The target was a YqcI/YcgG family protein from Bacillaceae.

Target sequence: MTILYDKDSLQKHIITLPHWQQEAFCSFKLKMTDKNKPFPCIPAQHGFTANHLRYGFIGDPRDPNTSEDFATLLKEYTECSRDTGQYASLIVFIHTPIDLMRETTVKDFEHMYWSLLNTTSRLDEMEWPTHIPNDPMENTWEFCFHNESYFVYCATPAHVNRQSRHFSCMMLALTPRWVLQGIMNSEKRSRKLKNLIRQRLAAYDKAPIHPSLKNYGEKDNYEWQQYFLRDDETIPSKCPFSRIIKYLNKNK

Starting nanobody, numbered sequentially along the chain: QVQLVESGGGLVQAGGSLRLSCAASGFTSDNYQTHWYRQAPGKEREWVAAIWSDGIFTHYADSVKGRFTISRDNAKNTVYLQMNSLKPEDTAVYYCNVLEFLYSGGREDYWGQGTQVTVSS

All structures and binding effects described here were computed, and would need to be confirmed by experiment.

## Round 1: positions 99 and 107

The nanobody mutations p.Leu99Gln and p.Arg107Lys were predicted to impair binding severely. Within CDR3, Leu99 had rested against target Arg102, while Arg107 hydrogen-bonded to the backbone of target Arg102 and Thr104. The variant could not be placed reliably, so any loss of nonpolar contact or of arginine's reach remained an inference.

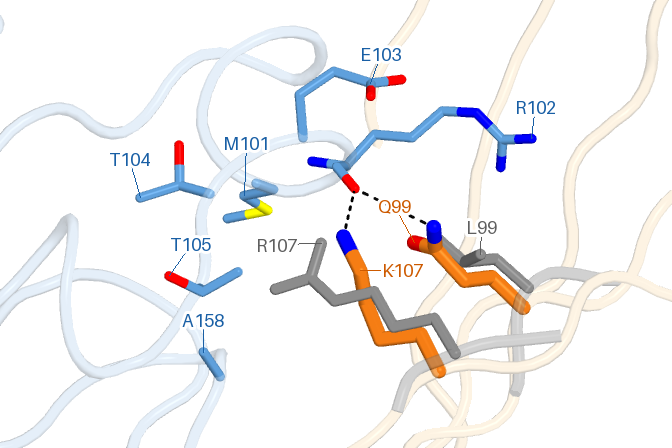
Binder p.Leu99Gln and p.Arg107Lys near target Arg102 and Thr104, with old side chains gray, new ones orange and target residues blue. Here and below, any dashes link polar atoms that lie close in one sampled model; the text goes by what most predictions agree on, which may be fewer bonds.

## Round 2: positions 56 and 103

With p.Ile56Val and p.Tyr103Arg, predicted affinity was essentially unchanged, and the starting design remained the baseline. The shorter Val56 in CDR2 still touched target Leu30 but no longer Glu23. In CDR3, Arg103 kept tyrosine's backbone hydrogen bond to target Asn161 and added bonds to Asn161 and the Lys206 backbone. Both it and binder Phe101 lost contact with target Val160, so polar gains may have offset nonpolar losses.

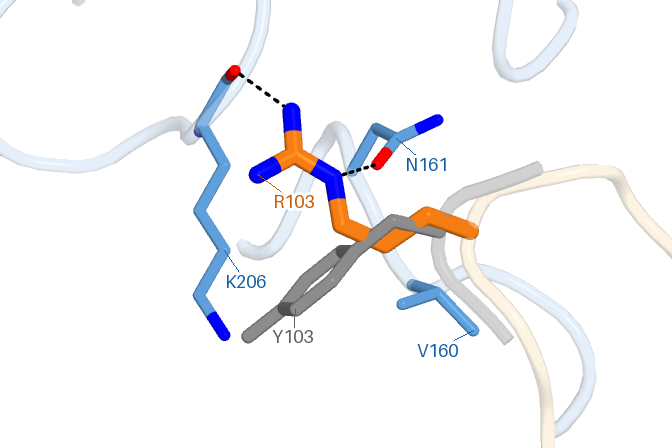
Binder p.Tyr103Arg beside target Val160, Asn161 and Lys206.

## Round 3: positions 101 and 102

The CDR3 pair p.Phe101Trp and p.Leu102Phe was computed to be strongly unfavorable. Binder Phe101 had lain against Ala158 and Val160 in a target loop, and binder Leu102 had only grazed Val160. Enlarging both neighbors may have crowded this region, although no dependable model of the complex emerged.

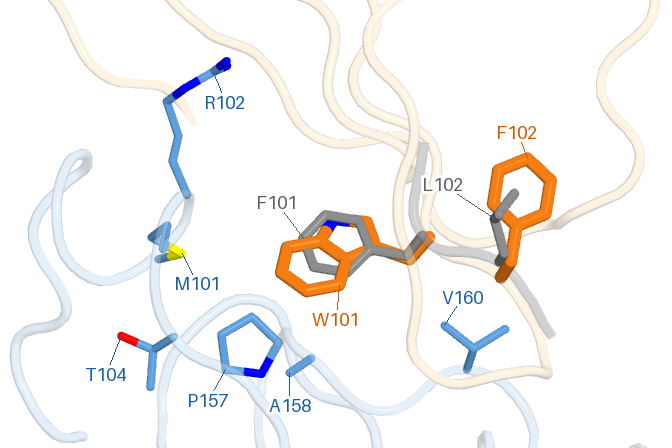
Binder p.Phe101Trp and p.Leu102Phe near target Ala158 and Val160.

## Round 4: positions 54 and 57

The combination of p.Asp54Ala and p.Phe57Trp came out far behind in the prediction. In CDR2, Asp54 had hydrogen-bonded to target Ser168, and Phe57 had bridged target Glu23 and Ala24, in a helix, and Ser168 and Cys169, in a loop. Alanine cannot form that side-chain bond and tryptophan may have fitted poorly, but the variant's binding mode was unresolved.

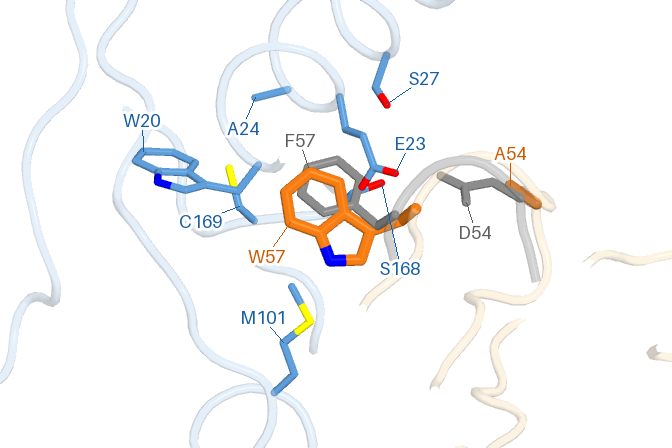
Binder p.Asp54Ala and p.Phe57Trp near target Glu23, Ala24, Ser168 and Cys169.

## Round 5: positions 99 and 102

Predicted affinity decreased sharply with p.Leu99Glu and p.Leu102Met, and no reliable complex was obtained. Glutamate might seem a natural partner for target Arg102, but binder Asp109 already formed a salt bridge there. Leu99 had plausibly supplied nonpolar cover that a charged group could not, although the change at peripheral binder position 102 may also have contributed.

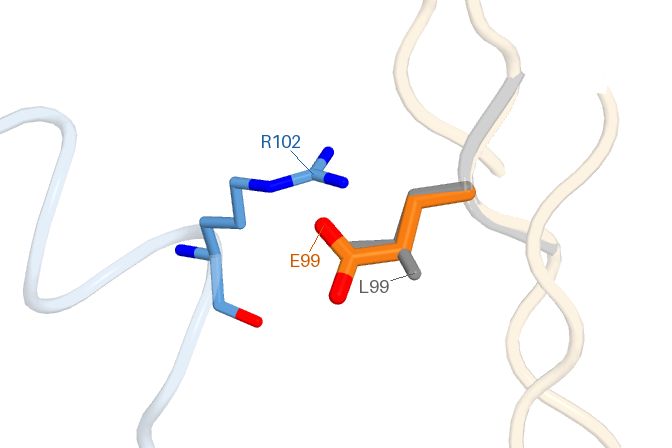
Binder p.Leu99Glu, laid onto the earlier design's pose, beside target Arg102.

## Round 6: positions 59 and 99

Together, p.His59Val and p.Leu99Asp were predicted to impair binding greatly. His59 in CDR2 had contacted the hydrophobic target residues Ile98 and Met101, which valine may have been too short to reach. Aspartate again replaced the leucine beside target Arg102 with a polar group. Without a trustworthy model, neither explanation could be checked.

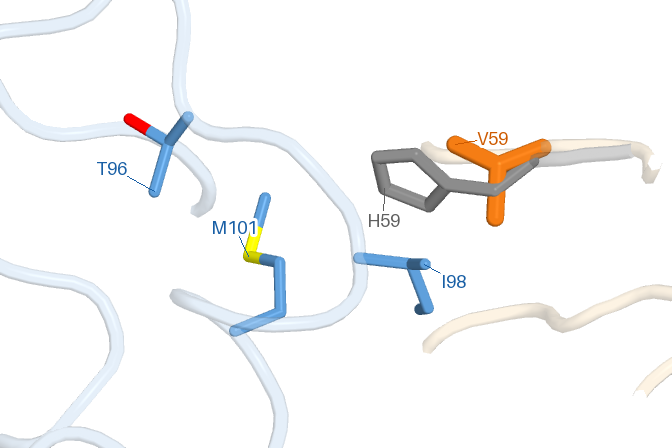
Binder p.His59Val, laid onto the earlier design's pose, near target Ile98 and Met101.

## Round 7: positions 31 and 55

The pair p.Asn31Arg and p.Gly55Asp was predicted to improve binding and became the new baseline. In CDR1, Arg31 gave up asparagine's hydrogen bond to the target His159 backbone, but kept the Val160 contact and both bonded to and leaned against His166. Gly55 in CDR2 had made no lasting contact, whereas Asp55 hydrogen-bonded to target Ser27 and Ser168, whose hydroxyls suit a carboxylate.

Nearby, binder Trp52 gained a bond to target Ser168, binder Ile56 reached target Cys26, and the binder Thr58 backbone bonded to target His19. Binder Gln33 lost its bond to the target Met101 backbone. CDR2 appeared more firmly seated, but neither mutation could be credited alone.

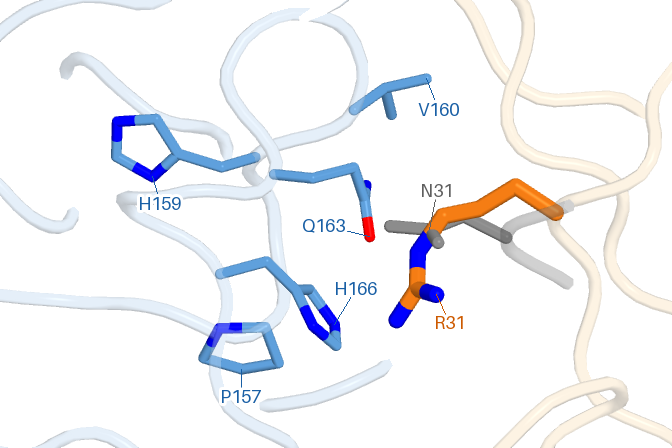
Binder p.Asn31Arg near target His159, Val160 and His166.

## Round 8: positions 101 and 102

Against the new baseline, p.Phe101Trp with p.Leu102Ile was computed to be highly unfavorable. Binder Trp101 preserved the contacts with target Ala158 and Val160, and binder Ile102 lost only a marginal approach to Val160. These small differences did not explain so large an effect.

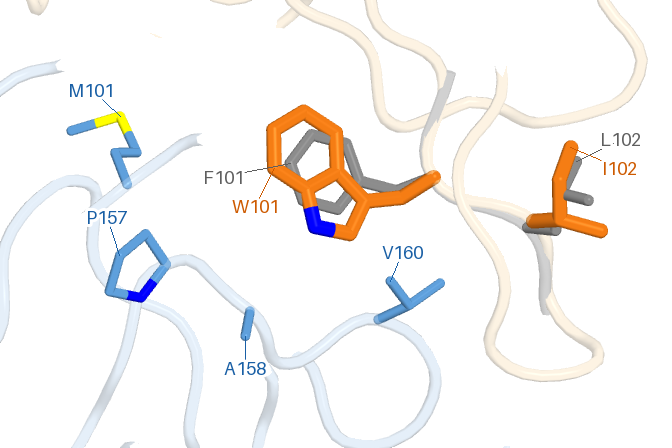
Binder p.Phe101Trp and p.Leu102Ile beside target Ala158 and Val160.

## Round 9: positions 33 and 103

Predicted affinity increased with p.Gln33Met and p.Tyr103His, and both were carried into the baseline. Gln33 in CDR1 had by then scarcely reached target Met101, whereas Met33 settled against it, a suitable pairing of flexible nonpolar side chains. In CDR3, His103 retained tyrosine's contact with target Val160 and its backbone bond to Asn161, and formed a further bond to Asn161.

The smaller ring no longer touched target Lys206, which now made a salt bridge with binder Asp30, while binder Phe101 lost contact with target Val160. Either mutation, or both, could have produced the gain.

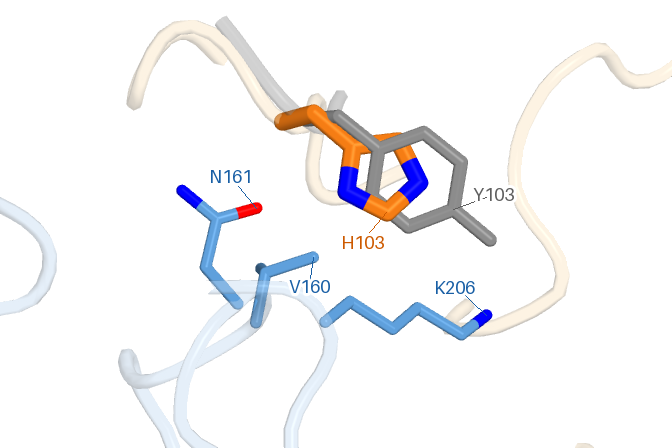
Binder p.Tyr103His beside target Val160, Asn161 and Lys206.

## Round 10: positions 101 and 107

The variant carrying p.Phe101Tyr and p.Arg107Lys fell far behind in the prediction. Binder Tyr101 kept the contact with target Ala158, reached Val160 and hydrogen-bonded to the target Met101 backbone. Binder Lys107 reproduced arginine's bonds to the backbone of target Met101, Arg102 and Thr104. The contacts left the decline unexplained, showing that added hydrogen bonds need not raise predicted affinity.

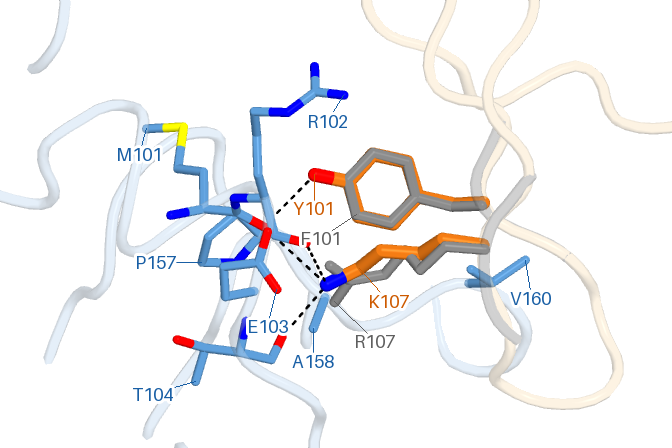
Binder p.Phe101Tyr and p.Arg107Lys near target Met101, Arg102, Thr104 and Ala158.

## Round 11: positions 31 and 107

The reversion p.Arg31Asn, combined with p.Arg107Lys, caused a large decrease in predicted affinity. Binder Asn31 no longer leaned against target His166, though it touched Val160 and bonded to His166, Gln163 and the His159 backbone. Binder Lys107 lay against target Arg102 but kept only the backbone bond to Thr104. Every variant with this lysine had fared badly, suggesting that arginine's broad guanidinium group suited the site better, although the mutation was never tested alone.

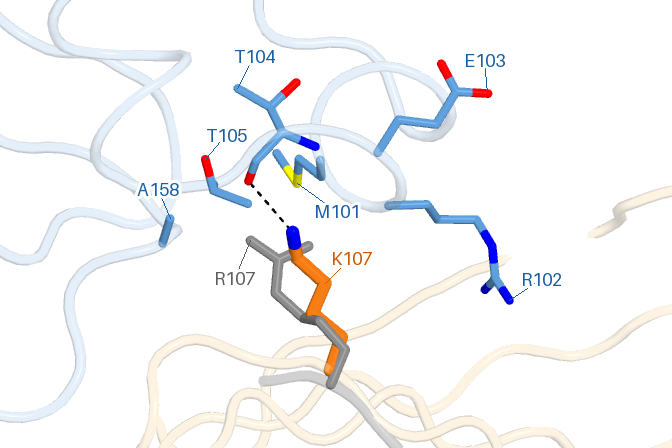
Binder p.Arg107Lys near target Met101, Arg102 and Thr104.

## Round 12: positions 35 and 57

Introducing p.His35Arg and p.Phe57Leu was computed to be very unfavorable, and left the binding mode undetermined. His35 in CDR1 had touched target Ile98 and hydrogen-bonded to Arg102, so arginine would have brought like charges together. Leucine also removed the binder's aromatic ring from between target Ala24 and Cys169. Either change could have disturbed the fit.

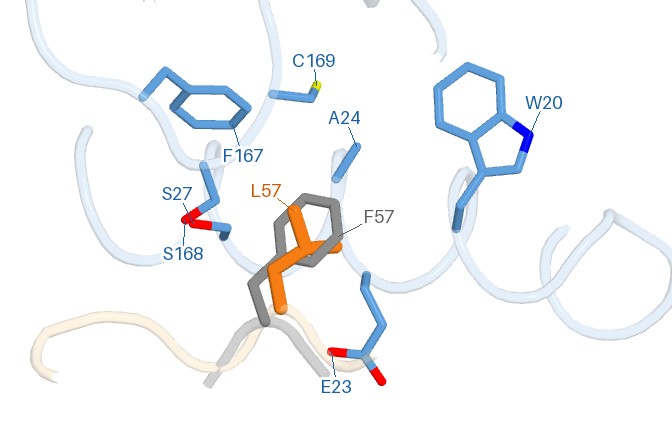
Binder p.Phe57Leu near target Glu23, Ala24, Ser168 and Cys169.

## Round 13: positions 31 and 101

The mutations p.Arg31Pro and p.Phe101Leu were predicted to impair binding substantially. Binder Pro31 touched target Gln163 and His166 but could not supply arginine's hydrogen bond to His166. Binder Leu101 contacted target Ala158 and Val160, while binder Arg107 lost its bond to the target Met101 backbone. New contacts from binder Phe57 to target Trp20 and binder His103 to target Asn161 apparently did not compensate.

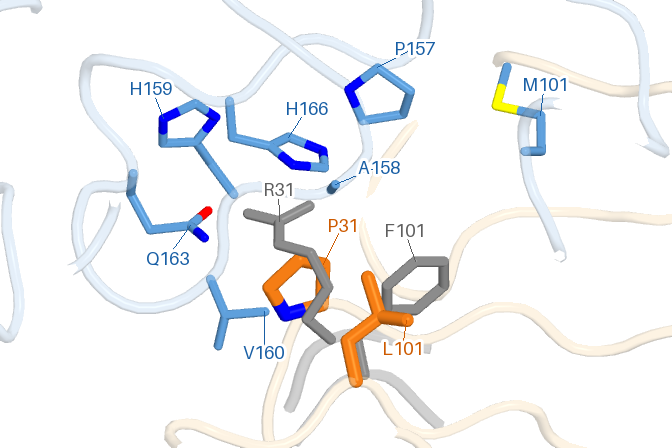
Binder p.Arg31Pro and p.Phe101Leu near target Ala158, Val160, Gln163 and His166.

## Round 14: positions 50 and 57

Predicted affinity dropped steeply with the CDR2 pair p.Ala50Met and p.Phe57Gln. Binder Met50 made fuller contact with target Ile98 than alanine had. Binder Gln57 still touched target Glu23 and Ser168 and bonded to Ser27, but left Ala24 and Cys169. Losing the ring's nonpolar fit plausibly outweighed these gains, though crowding by methionine could not be excluded.

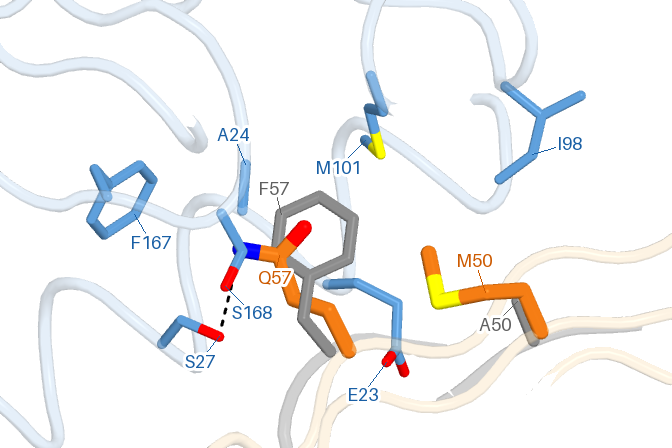
Binder p.Ala50Met and p.Phe57Gln near target Glu23, Ser27, Ile98 and Ser168.

## Round 15: positions 56 and 99

With p.Ile56Arg and p.Leu99Phe, the design came out behind in the prediction. Binder Ile56 had covered Cys26, Ser27 and Leu30 on a target helix, whereas Arg56 merely brushed Glu23. Binder Phe99 maintained leucine's contact with target Arg102. The vacated helical patch seemed the likelier cause, and the smaller penalty than with polar residues at position 99 was consistent with a nonpolar preference there.

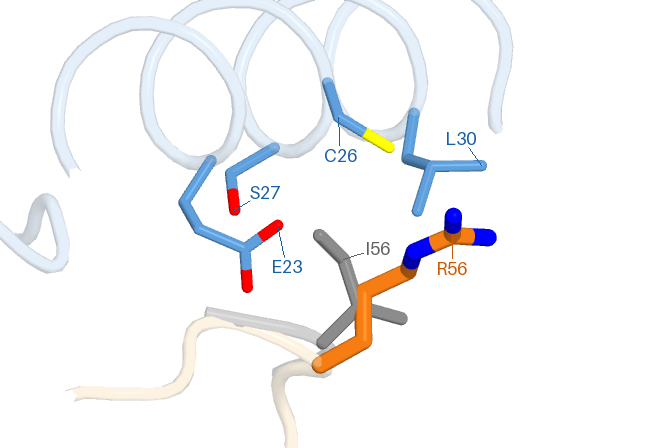
Binder p.Ile56Arg near target Glu23, Cys26, Ser27 and Leu30.

## Round 16: positions 101 and 102

The pairing of p.Phe101Ile with p.Leu102Phe was computed to be markedly unfavorable. Binder Ile101 touched target Val160 instead of Ala158, and binder Phe102 remained as peripheral as leucine. Contact with target Ile98 passed from binder His59 to Met33. These shifts did not clearly explain the loss, but larger, smaller and more polar replacements of Phe101 had all fared poorly, suggesting a requirement for its particular shape.

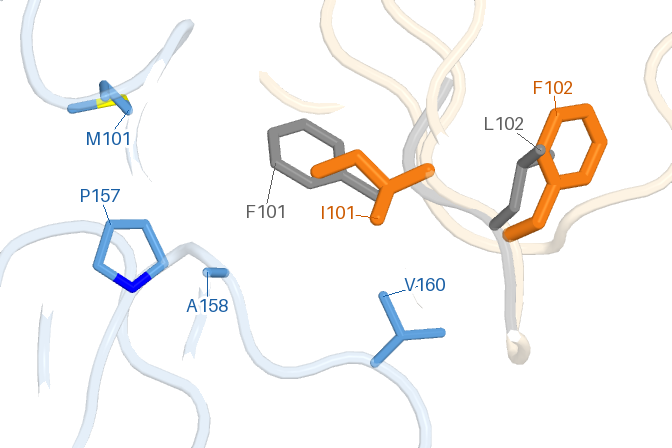
Binder p.Phe101Ile and p.Leu102Phe near target Ala158 and Val160.

## Round 17: positions 55 and 57

The mutations p.Asp55His and p.Phe57Leu produced a large decrease in predicted affinity. Binder His55 made no sustained contact, forfeiting aspartate's bonds to target Ser27 and Ser168, and binder Leu57 exchanged the ring's contacts for target Ser27 alone. Binder Ile56 withdrew from target Cys26 and Ser27, and binder His35 lost its bond to target Arg102. CDR2 seemed to have shifted, with new contacts from binder His59 to target Glu23 and binder Lys65 to target His19 offering little compensation.

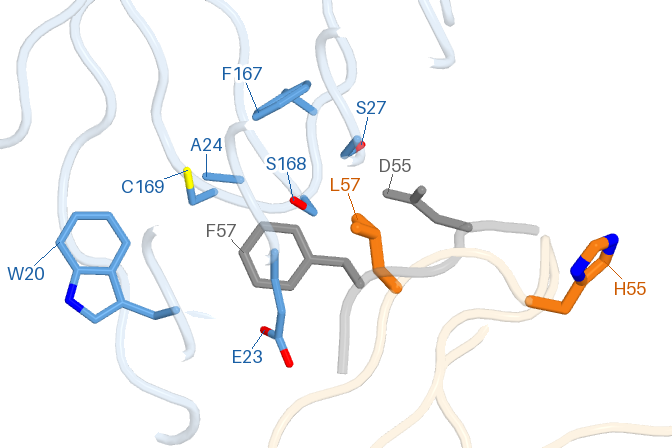
Binder p.Asp55His and p.Phe57Leu near target Glu23, Ala24, Ser27 and Ser168.

## The final design and the target's preferences

The best design was the baseline from round 9, carrying p.Asn31Arg, p.Gln33Met, p.Gly55Asp and p.Tyr103His. It came out far ahead of the start in the prediction, with a confidently modelled interface.

Final sequence: QVQLVESGGGLVQAGGSLRLSCAASGFTSDRYMTHWYRQAPGKEREWVAAIWSDDIFTHYADSVKGRFTISRDNAKNTVYLQMNSLKPEDTAVYYCNVLEFLHSGGREDYWGQGTQVTVSS

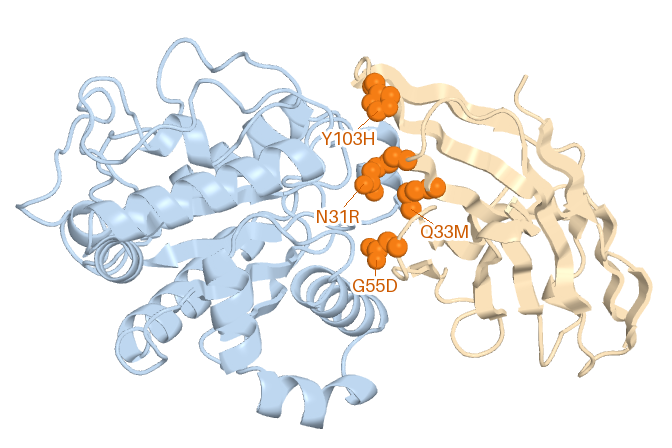
The whole final complex, with the target pale blue, the binder pale orange and side chains that differ from the start as orange spheres.

Because mutations were always paired, preferences at single positions remained inferences. Around target Arg102, the predictions favored retaining the binder's polar partners His35, Tyr37, Asn97 and Asp109, with nonpolar Leu99 alongside and Arg107 bonding to the target backbone. Target Ile98 and Met101 were suited by the binder's Trp47, His59 and Met33.

In CDR2, the predictions favored Asp55 between target Ser27 and Ser168, an aliphatic residue at position 56 against target Leu30, and Phe57 spanning helix and loop. Along the target loop from Ala158 to His166, they favored binder Phe101 against Ala158, Arg31 at His166, and a residue at position 103, such as histidine, able to hydrogen-bond to Asn161.

The binder changes that the predictions counted against were polar residues at 99, lysine at 107, arginine at 35 or 56, and every tested replacement of Phe57 or Phe101, however conservative it appeared.